# Designing an antibody against a DUF882 protein

A tryptophan is the landmark of this site on our target, a DUF882 domain-containing protein. It sits on a strand near methionine and leucine side chains, and the site extends over helices and loops rich in alanine and glycine.

Target: MQLSPHFSLAEMTASDTAHRIGDANQPGPVEIAALKTLCERVLEPIRAHFGQPVHVNSGYRSPGTNAAVGSADTSQHRRGEAADIEIAGVSNAVLARWIRDHLVFDQLILEAHHAGDPNSGWVHVSFRQGRARKSVLTMTLGSHGARYAAGINP

Starting antibody Fv: VH: QVHLVQSGAEVKEPGSSVTVSCKASGGSFVIDAFSWVRQAPGQGLEWMGGIIPFEDAITSAQRFQGRVTFTADESTTTVYMDLSSLRSDDTAVYYCARREQKYVDYKRIYTGPFFDSWGQGTLVTVSS VL: EIVMTQSPATLSLSSGERATLSCRASRSILILLAWYQQKPGQAPRLLIYDASNLETGFSARFAGSGSGTEFTLTISSLQSEDSAIYYCQQGYSSDSLTFGQGTKVEIK

Backbone model:
Amino acid sequence: MQLSPHFSLAEMTASDTAHRIGDANQPGPVEIAALKTLCERVLEPIRAHFGQPVHVNSGYRSPGTNAAVGSADTSQHRRGEAADIEIAGVSNAVLARWIRDHLVFDQLILEAHHAGDPNSGWVHVSFRQGRARKSVLTMTLGSHGARYAAGINP
Amino acid sequence: QVHLVQSGAEVKEPGSSVTVSCKASGGSFVIDAFSWVRQAPGQGLEWMGGIIPFEDAITSAQRFQGRVTFTADESTTTVYMDLSSLRSDDTAVYYCARREQKYVDYKRIYTGPFFDSWGQGTLVTVSS
Amino acid sequence: EIVMTQSPATLSLSSGERATLSCRASRSILILLAWYQQKPGQAPRLLIYDASNLETGFSARFAGSGSGTEFTLTISSLQSEDSAIYYCQQGYSSDSLTFGQGTKVEIK
Repeated sequence: MQLSPHFSLAEMTASDTAHRIGDANQPGPVEIAALKTLCERVLEPIRAHFGQPVHVNSGYRSPGTNAAVGSADTSQHRRGEAADIEIAGVSNAVLARWIRDHLVFDQLILEAHHAGDPNSGWVHVSFRQGRARKSVLTMTLGSHGARYAAGINP
Repeated sequence: QVHLVQSGAEVKEPGSSVTVSCKASGGSFVIDAFSWVRQAPGQGLEWMGGIIPFEDAITSAQRFQGRVTFTADESTTTVYMDLSSLRSDDTAVYYCARREQKYVDYKRIYTGPFFDSWGQGTLVTVSS
Repeated sequence: EIVMTQSPATLSLSSGERATLSCRASRSILILLAWYQQKPGQAPRLLIYDASNLETGFSARFAGSGSGTEFTLTISSLQSEDSAIYYCQQGYSSDSLTFGQGTKVEIK
């Protein structure tokens, strides 16, 4: 099932965690509608700008898959509102800064970032109809544990 | 090597409140999930709820909603449980418990809602 | 709420015997089950996660199996240090985690 010209339901629900735990990871109609909106409003513009396929590390998470990754039930992945993404040949920092500067979104996180490696981690982006907080965070992993900060370094 | 160190035993009157602290060391803290589990004398384990500081995610078990509050202080890497309107059947050992988020090649590989570290427990006695 | 039911309540065996502990979930929890060991006066210790993965620091005598609603913890050759209460815990409903009532394992 295509959600948008370049994004399928299959890739937005694909999960190594879901496979490991035996979870079908199937969204309902409400979550499918949210995924369509996320693909149309966020992922397609990203793909158009960078001219390359967007790799979706994680999209929709069913209750079991979300529990298995240790996220709260309130995660926007549970609702089909979020995706963790990367683009081959584009650093995650560059990807995140472009989203920050050009798109309407609810939350954007440069996640699991390691200082000195712009390709570390991934980019978490969410969209919710009727709410655009434009929250921007960096979560950095270092020798002294994880920390987060507002914004994304230039 | 994660260590969870809890505050000391408390003796409380019915109708009062108690705060139990749990200081974490050796983990990432803000991305970890912290839960509170209690055990009445001679009884099994009862999950009360918990907090994920980074996600600002707080969950309380339904039977404790309205009486329990969970908070976290990132600067001291400490989580807190507040239980109000204490009754004699709230007499128990209260454990904090944690699951560290683990990363390989900057990817999350496994976390599950299972507790790989436990505090030493805090006895709260509610006098009758 | 997912109810976790353990059996038997108490398992009394001789040293060297095979212990088999059962845990049943009231609905499918996939493989999202943990086992904990608790000795008197101590906090619980994570023993098995995701139904079958042995936690570091435990003997290979411990093995977990099962999926869906039926799970088993096996101790292949019971040793005196294995006397404890064992709890199963489902992790499927992350906003309503629940434990089984426990199985006490003791040496005759």

All structures and outcomes here are computed, not measured. Residues are numbered sequentially along each chain. Each round tests substitutions on the parent sequence, the best design so far.

1. Problem: How does heavy-chain S28→H/A57→D/Y103→D/Y110→S affect the bound state? Solution: It is predicted to be greatly destabilised. In CDR-H3, Y103 rests against target A112, W122 and L141, whereas aspartate finds no lasting partner. A charge probably suits this greasy patch poorly. Heavy-chain positions 28 and 110 also lose contact, and the pose shifts, despite a new hydrogen bond from D57 to target T74.

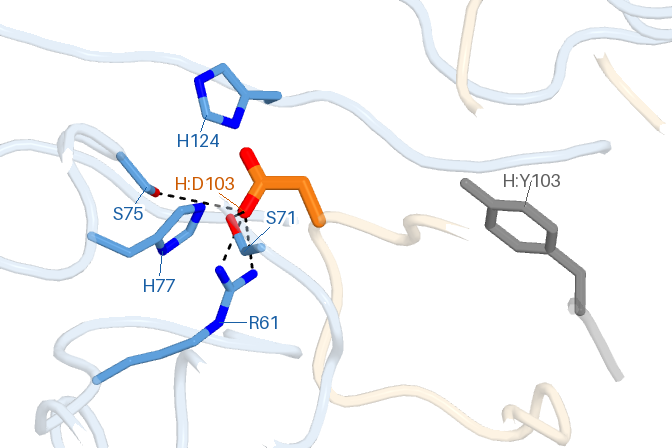
Heavy-chain Y103→D near target R61, S71 and H77, with the old binder overlaid on the new pose (old side chain gray, new orange, target blue). Each close-up shows one of several predicted models, with close polar atoms joined by dashes; the discussion ignores those that don't recur across predictions.

2. Problem: Would heavy-chain F114→Y with light-chain S94→F beat the parent sequence? Solution: Most likely, yes, by the prediction, and both carry forward. The contacts do not explain why. Heavy-chain 114 has no stable target contact either way, and in CDR-L3 the phenylalanine only grazes target A67 and S71, where serine packed against A67.

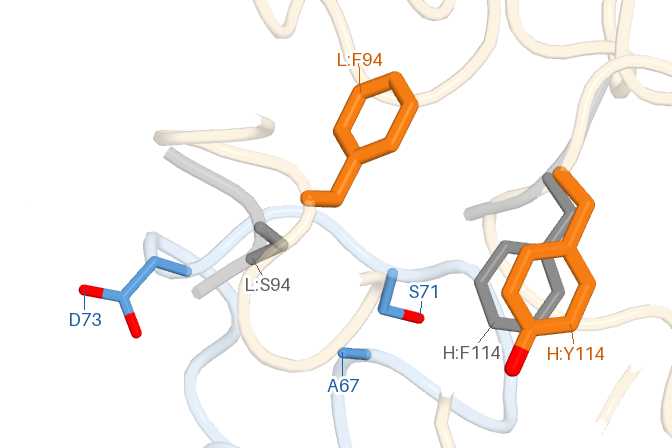
Light-chain S94→F and heavy-chain F114→Y, with target A67, S71 and D73.

3. Problem: Say we build in heavy-chain V30→S/R99→K/Y103→F/Y106→G. Gain, loss or no change? Solution: A large predicted loss, with no reliable pose to inspect. In the parent sequence, V30 touches target A146 and R99 hydrogen-bonds to the backbone of target G70. Either contact may be at stake, and glycine could loosen CDR-H3, but no single cause can be identified.

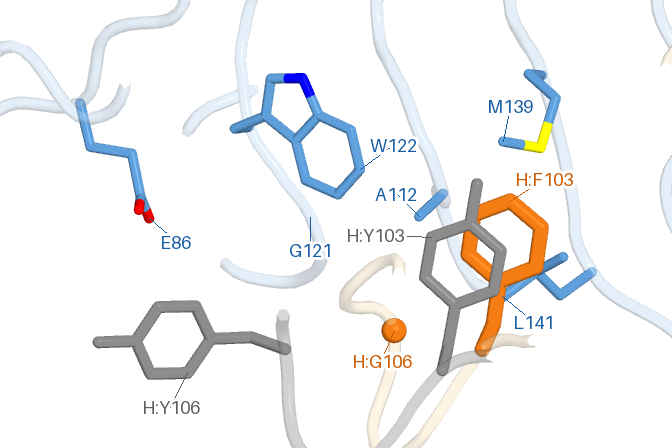
Heavy-chain Y103→F/Y106→G, with target A112, W122 and L141.

4. Problem: What is the verdict on heavy-chain F54→G/Y103→F/I109→V/D116→H? Solution: Favourable; predicted binding goes up, and all four join the parent sequence. F103 keeps the contacts with target A112, W122 and L141, suggesting that the ring suffices without its hydroxyl. G54 in CDR-H2 gives up most of its packing on target M139 and Y148, while positions 109 and 116 make no lasting contact. Heavy-chain P113 gains packing on target A67 and A68, but no one substitution can take the credit.

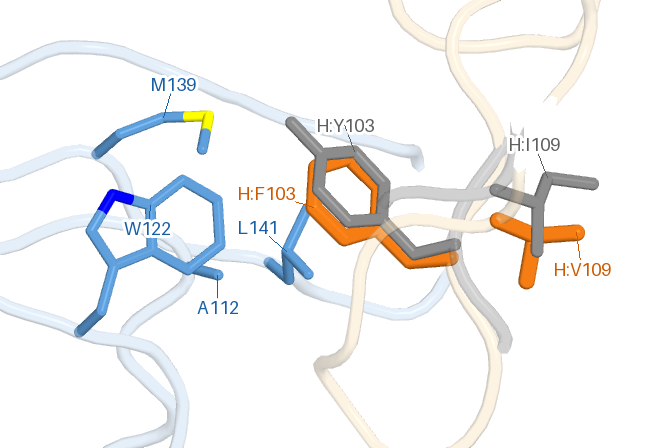
Heavy-chain Y103→F/I109→V, with target A112, W122, M139 and L141.

5. Problem: Does heavy-chain P113→F strengthen the hold on the target? Solution: No, predicted binding gets much weaker. This CDR-H3 proline fits against the target's helical A67 and A68. Phenylalanine keeps A67 but trades A68 for G70 and S71, and heavy-chain F103 loses target W122. Proline's compact, rigid ring probably helps position the whole loop.

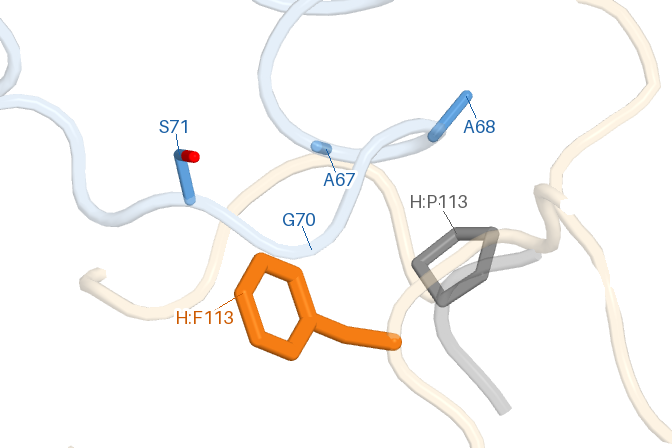
Heavy-chain P113→F, with target A67, A68, G70 and S71.

6. Problem: What does heavy-chain G112→I with light-chain L32→N/Y49→N/Y92→K do to the bound state? Solution: It is strongly destabilised in the model, which cannot place the antibody with confidence. Light-chain L32 normally covers target I21 and G64, and Y92 covers P63 and G64. Polar replacements plausibly suit that nonpolar surface badly, and isoleucine may crowd the CDR-H3 backbone beside target A68.

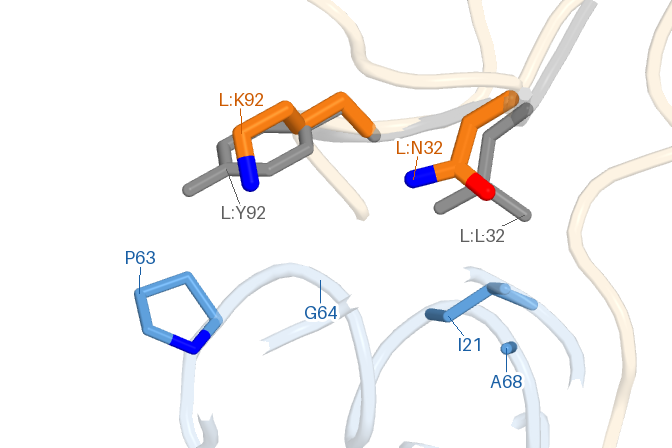
Light-chain L32→N/Y92→K overlaid on the earlier pose, with target I21, P63, G64 and A68.

7. Problem: If built, would heavy-chain E55→L/Y106→E outdo the parent sequence? Solution: Probably not; it is predicted to fall far short. Y106 in CDR-H3 hydrogen-bonds to target H114 and lies against H114, S120 and L141. Glutamate retains only the H114 packing and brings its charge near target D117, a likely repulsion. Heavy-chain 55 merely exchanges a faint contact with target A72 for one with Y148.

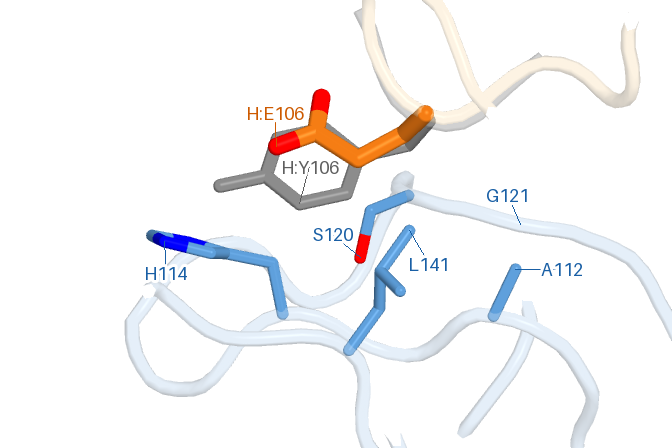
Heavy-chain Y106→E, with target H114, S120 and L141.

8. Problem: Suppose we combine heavy-chain G54→I/F103→L with light-chain Y49→A/D95→T. Gain or loss? Solution: A predicted loss. L103 reaches only target L141, letting go of A112 and W122, so hydrophobicity without a broad ring seems insufficient. Light-chain A49 also drops a marginal contact with target R20. Neither heavy-chain I54 packing on target Y148 nor removing the light-chain charge beside target D73 rescues the combination.

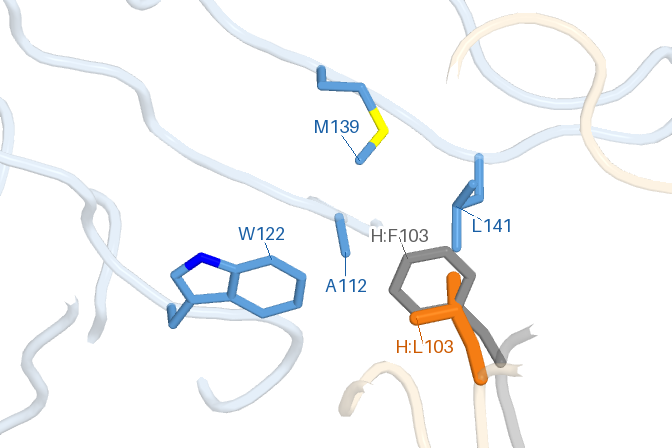
Heavy-chain F103→L, with target A112, W122 and L141.

9. Problem: How should we judge heavy-chain Y106→G/P113→N? Solution: Very unfavourable; predicted binding drops sharply. Glycine gives up the tyrosine's hydrogen bond and packing around target H114, and asparagine only brushes target A67. Both substitutions also free the backbone, which may make CDR-H3 costlier to order on binding.

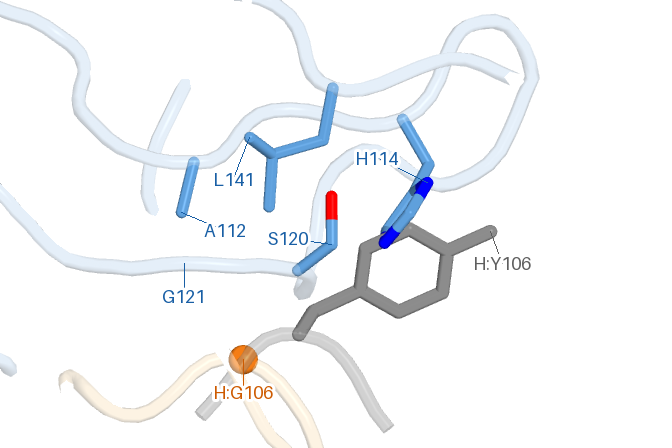
Heavy-chain Y106→G, with target H114, S120 and L141.

10. Problem: Does heavy-chain V30→P/G112→F with light-chain Y49→F/D50→Y tighten binding? Solution: No, predicted binding is far weaker, and no dependable pose emerges. Replacing light-chain D50 removes the salt bridge to target R20, and proline may distort CDR-H1 where V30 meets target A146 and Y148. As in round 6, a bulky residue at heavy-chain 112 accompanies an uncertain pose, though it is never tested alone.

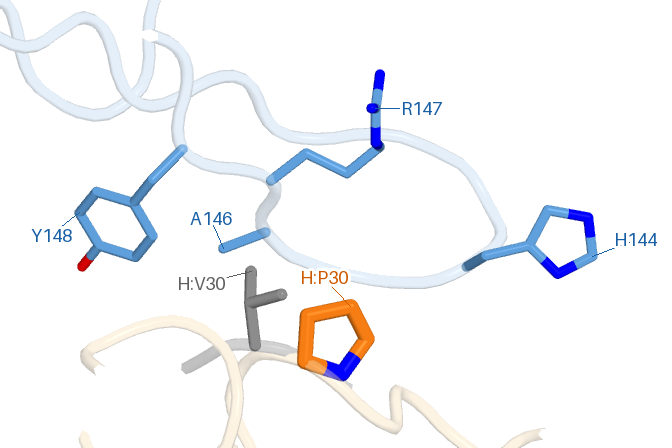
Heavy-chain V30→P, with target A146, R147 and Y148.

11. Problem: How does the bound state respond to heavy-chain G54→F/F103→Y/Y114→F with light-chain F94→S? Solution: It is predicted to be destabilised. All four restore starting residues. Heavy-chain F54 packs against target I109, L137 and Y148, but Y103 trades target A112 for M139, and light-chain S94 loosens the contact with target A67. This supports the earlier substitutions as a group, without showing which matters most.

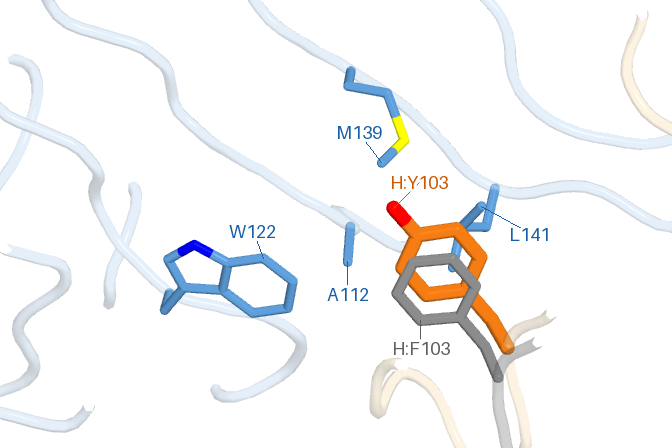
Heavy-chain F103→Y, with target A112, W122, M139 and L141.

12. Problem: Would light-chain Y92→W bind better than the parent sequence? Solution: Probably not; the model has it falling short. Both CDR-L3 rings lie on target P63 and G64, so the larger one adds no partners. Heavy-chain Q101 loses its hydrogen bond to the backbone of target V69, hinting that the extra bulk disturbs CDR-H3.

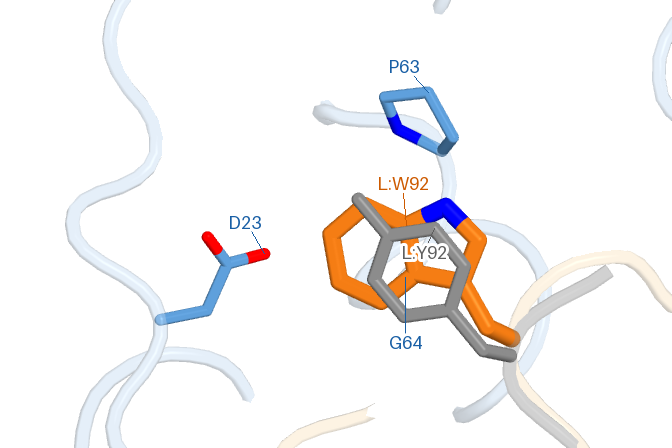
Light-chain Y92→W, with target D23, P63 and G64.

13. Problem: Say we introduce heavy-chain P53→L. Gain, loss or no change? Solution: A predicted gain, and it carries forward. Neither residue makes lasting target contact, but nearby heavy-chain E55 now hydrogen-bonds to target S71 and the backbone of A72. Removing proline may let CDR-H2 settle differently. Those bonds also appear in rounds 5 and 8, so they alone do not guarantee a gain.

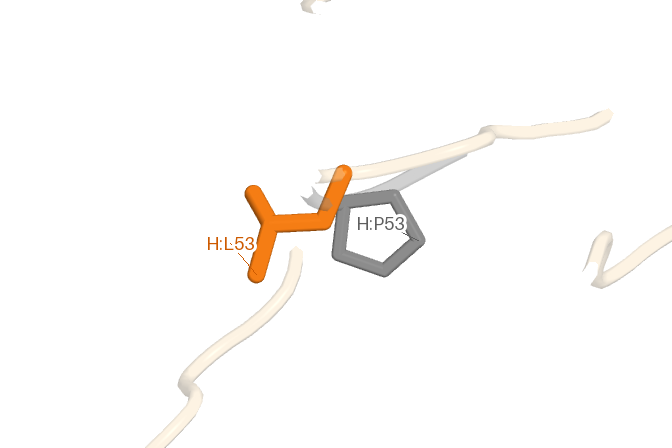
Heavy-chain P53→L, with no target residue close enough to draw.

14. Problem: What verdict does heavy-chain I31→D/F103→A earn? Solution: Strongly unfavourable; predicted binding falls steeply. I31 in CDR-H1 leaves target M139, A146 and Y148, F103 leaves A112, W122 and L141, and the pose moves. Neither replacement keeps a stable contact, presumably because aspartate is too polar and alanine too short.

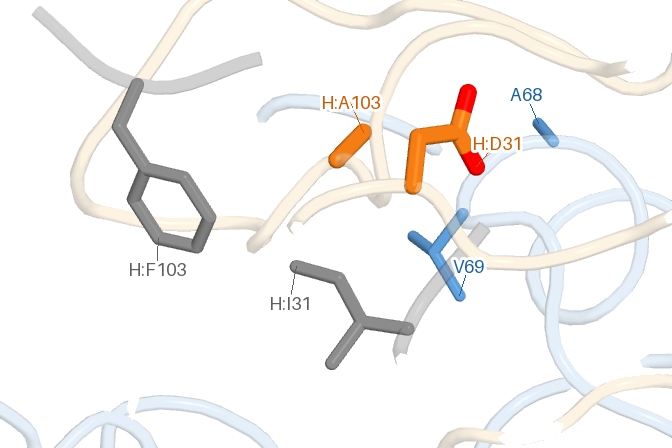
Heavy-chain I31→D/F103→A, with target A68 and V69 and the old binder overlaid on the new pose.

15. Problem: Does heavy-chain S28→P/Y110→M improve the grip? Solution: No, predicted binding weakens greatly. S28 in CDR-H1 packs on target G145 and A146 and hydrogen-bonds to the A146 backbone; proline, which cannot donate a hydrogen bond, loses all of this. In CDR-H3, methionine keeps target T17 but exchanges R20 and A68 for V69. Heavy-chain F103 also slips off target W122.

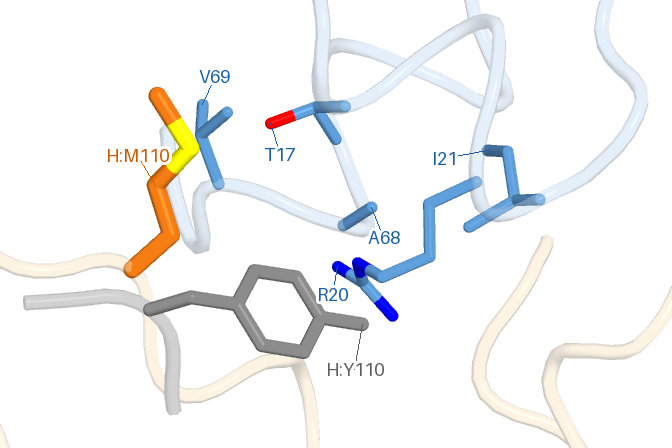
Heavy-chain Y110→M, with target T17, R20, A68 and V69.

The best design comes from round 13 and carries heavy-chain P53→L/F54→G/Y103→F/I109→V/F114→Y/D116→H and light-chain S94→F. It is predicted to bind far better than the start, with a confidently modelled interface.

Final design: VH: QVHLVQSGAEVKEPGSSVTVSCKASGGSFVIDAFSWVRQAPGQGLEWMGGIILGEDAITSAQRFQGRVTFTADESTTTVYMDLSSLRSDDTAVYYCARREQKFVDYKRVYTGPYFHSWGQGTLVTVSS VL: EIVMTQSPATLSLSSGERATLSCRASRSILILLAWYQQKPGQAPRLLIYDASNLETGFSARFAGSGSGTEFTLTISSLQSEDSAIYYCQQGYSFDSLTFGQGTKVEIK

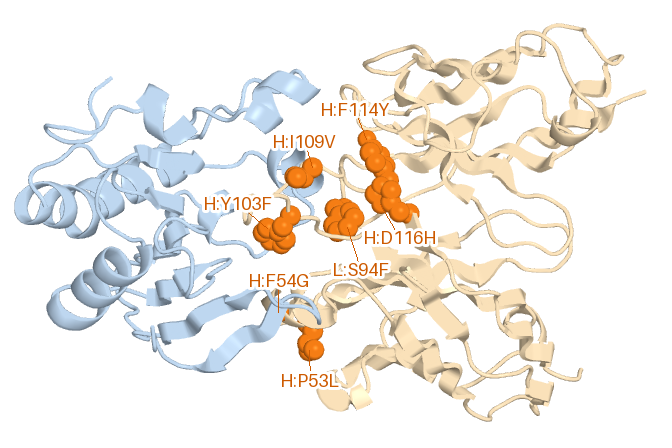
The final complex, with the target pale blue, the binder pale orange and side chains that differ from the start as orange spheres.

So what does this target want? The predictions favor an aromatic ring at heavy-chain 103 against target W122 and L141, tyrosine at 106 beside target H114, and tyrosine at 110 across target T17, R20 and A68. They favor compact G112 and P113 in the same loop, and heavy-chain S28, V30 and I31 along the target surface around A146. On the light-chain side, nonpolar L30, I31 and L32 cover target I21, with Y92 over G64. Salt bridges join heavy-chain K107 to target E86 and light-chain D50 to target R20, while heavy-chain E55 supplies hydrogen bonds beside a non-contacting L53.

The predictions disfavor charges on the hydrophobic patches, an acid near target D117, shrinking the CDR-H3 aromatics, and extra bulk at heavy-chain 112 and 113 or light-chain 92. Only heavy-chain 53 and 113 and light-chain 92 are tested alone, so the other preferences are inferred from combined substitutions and modelled contacts.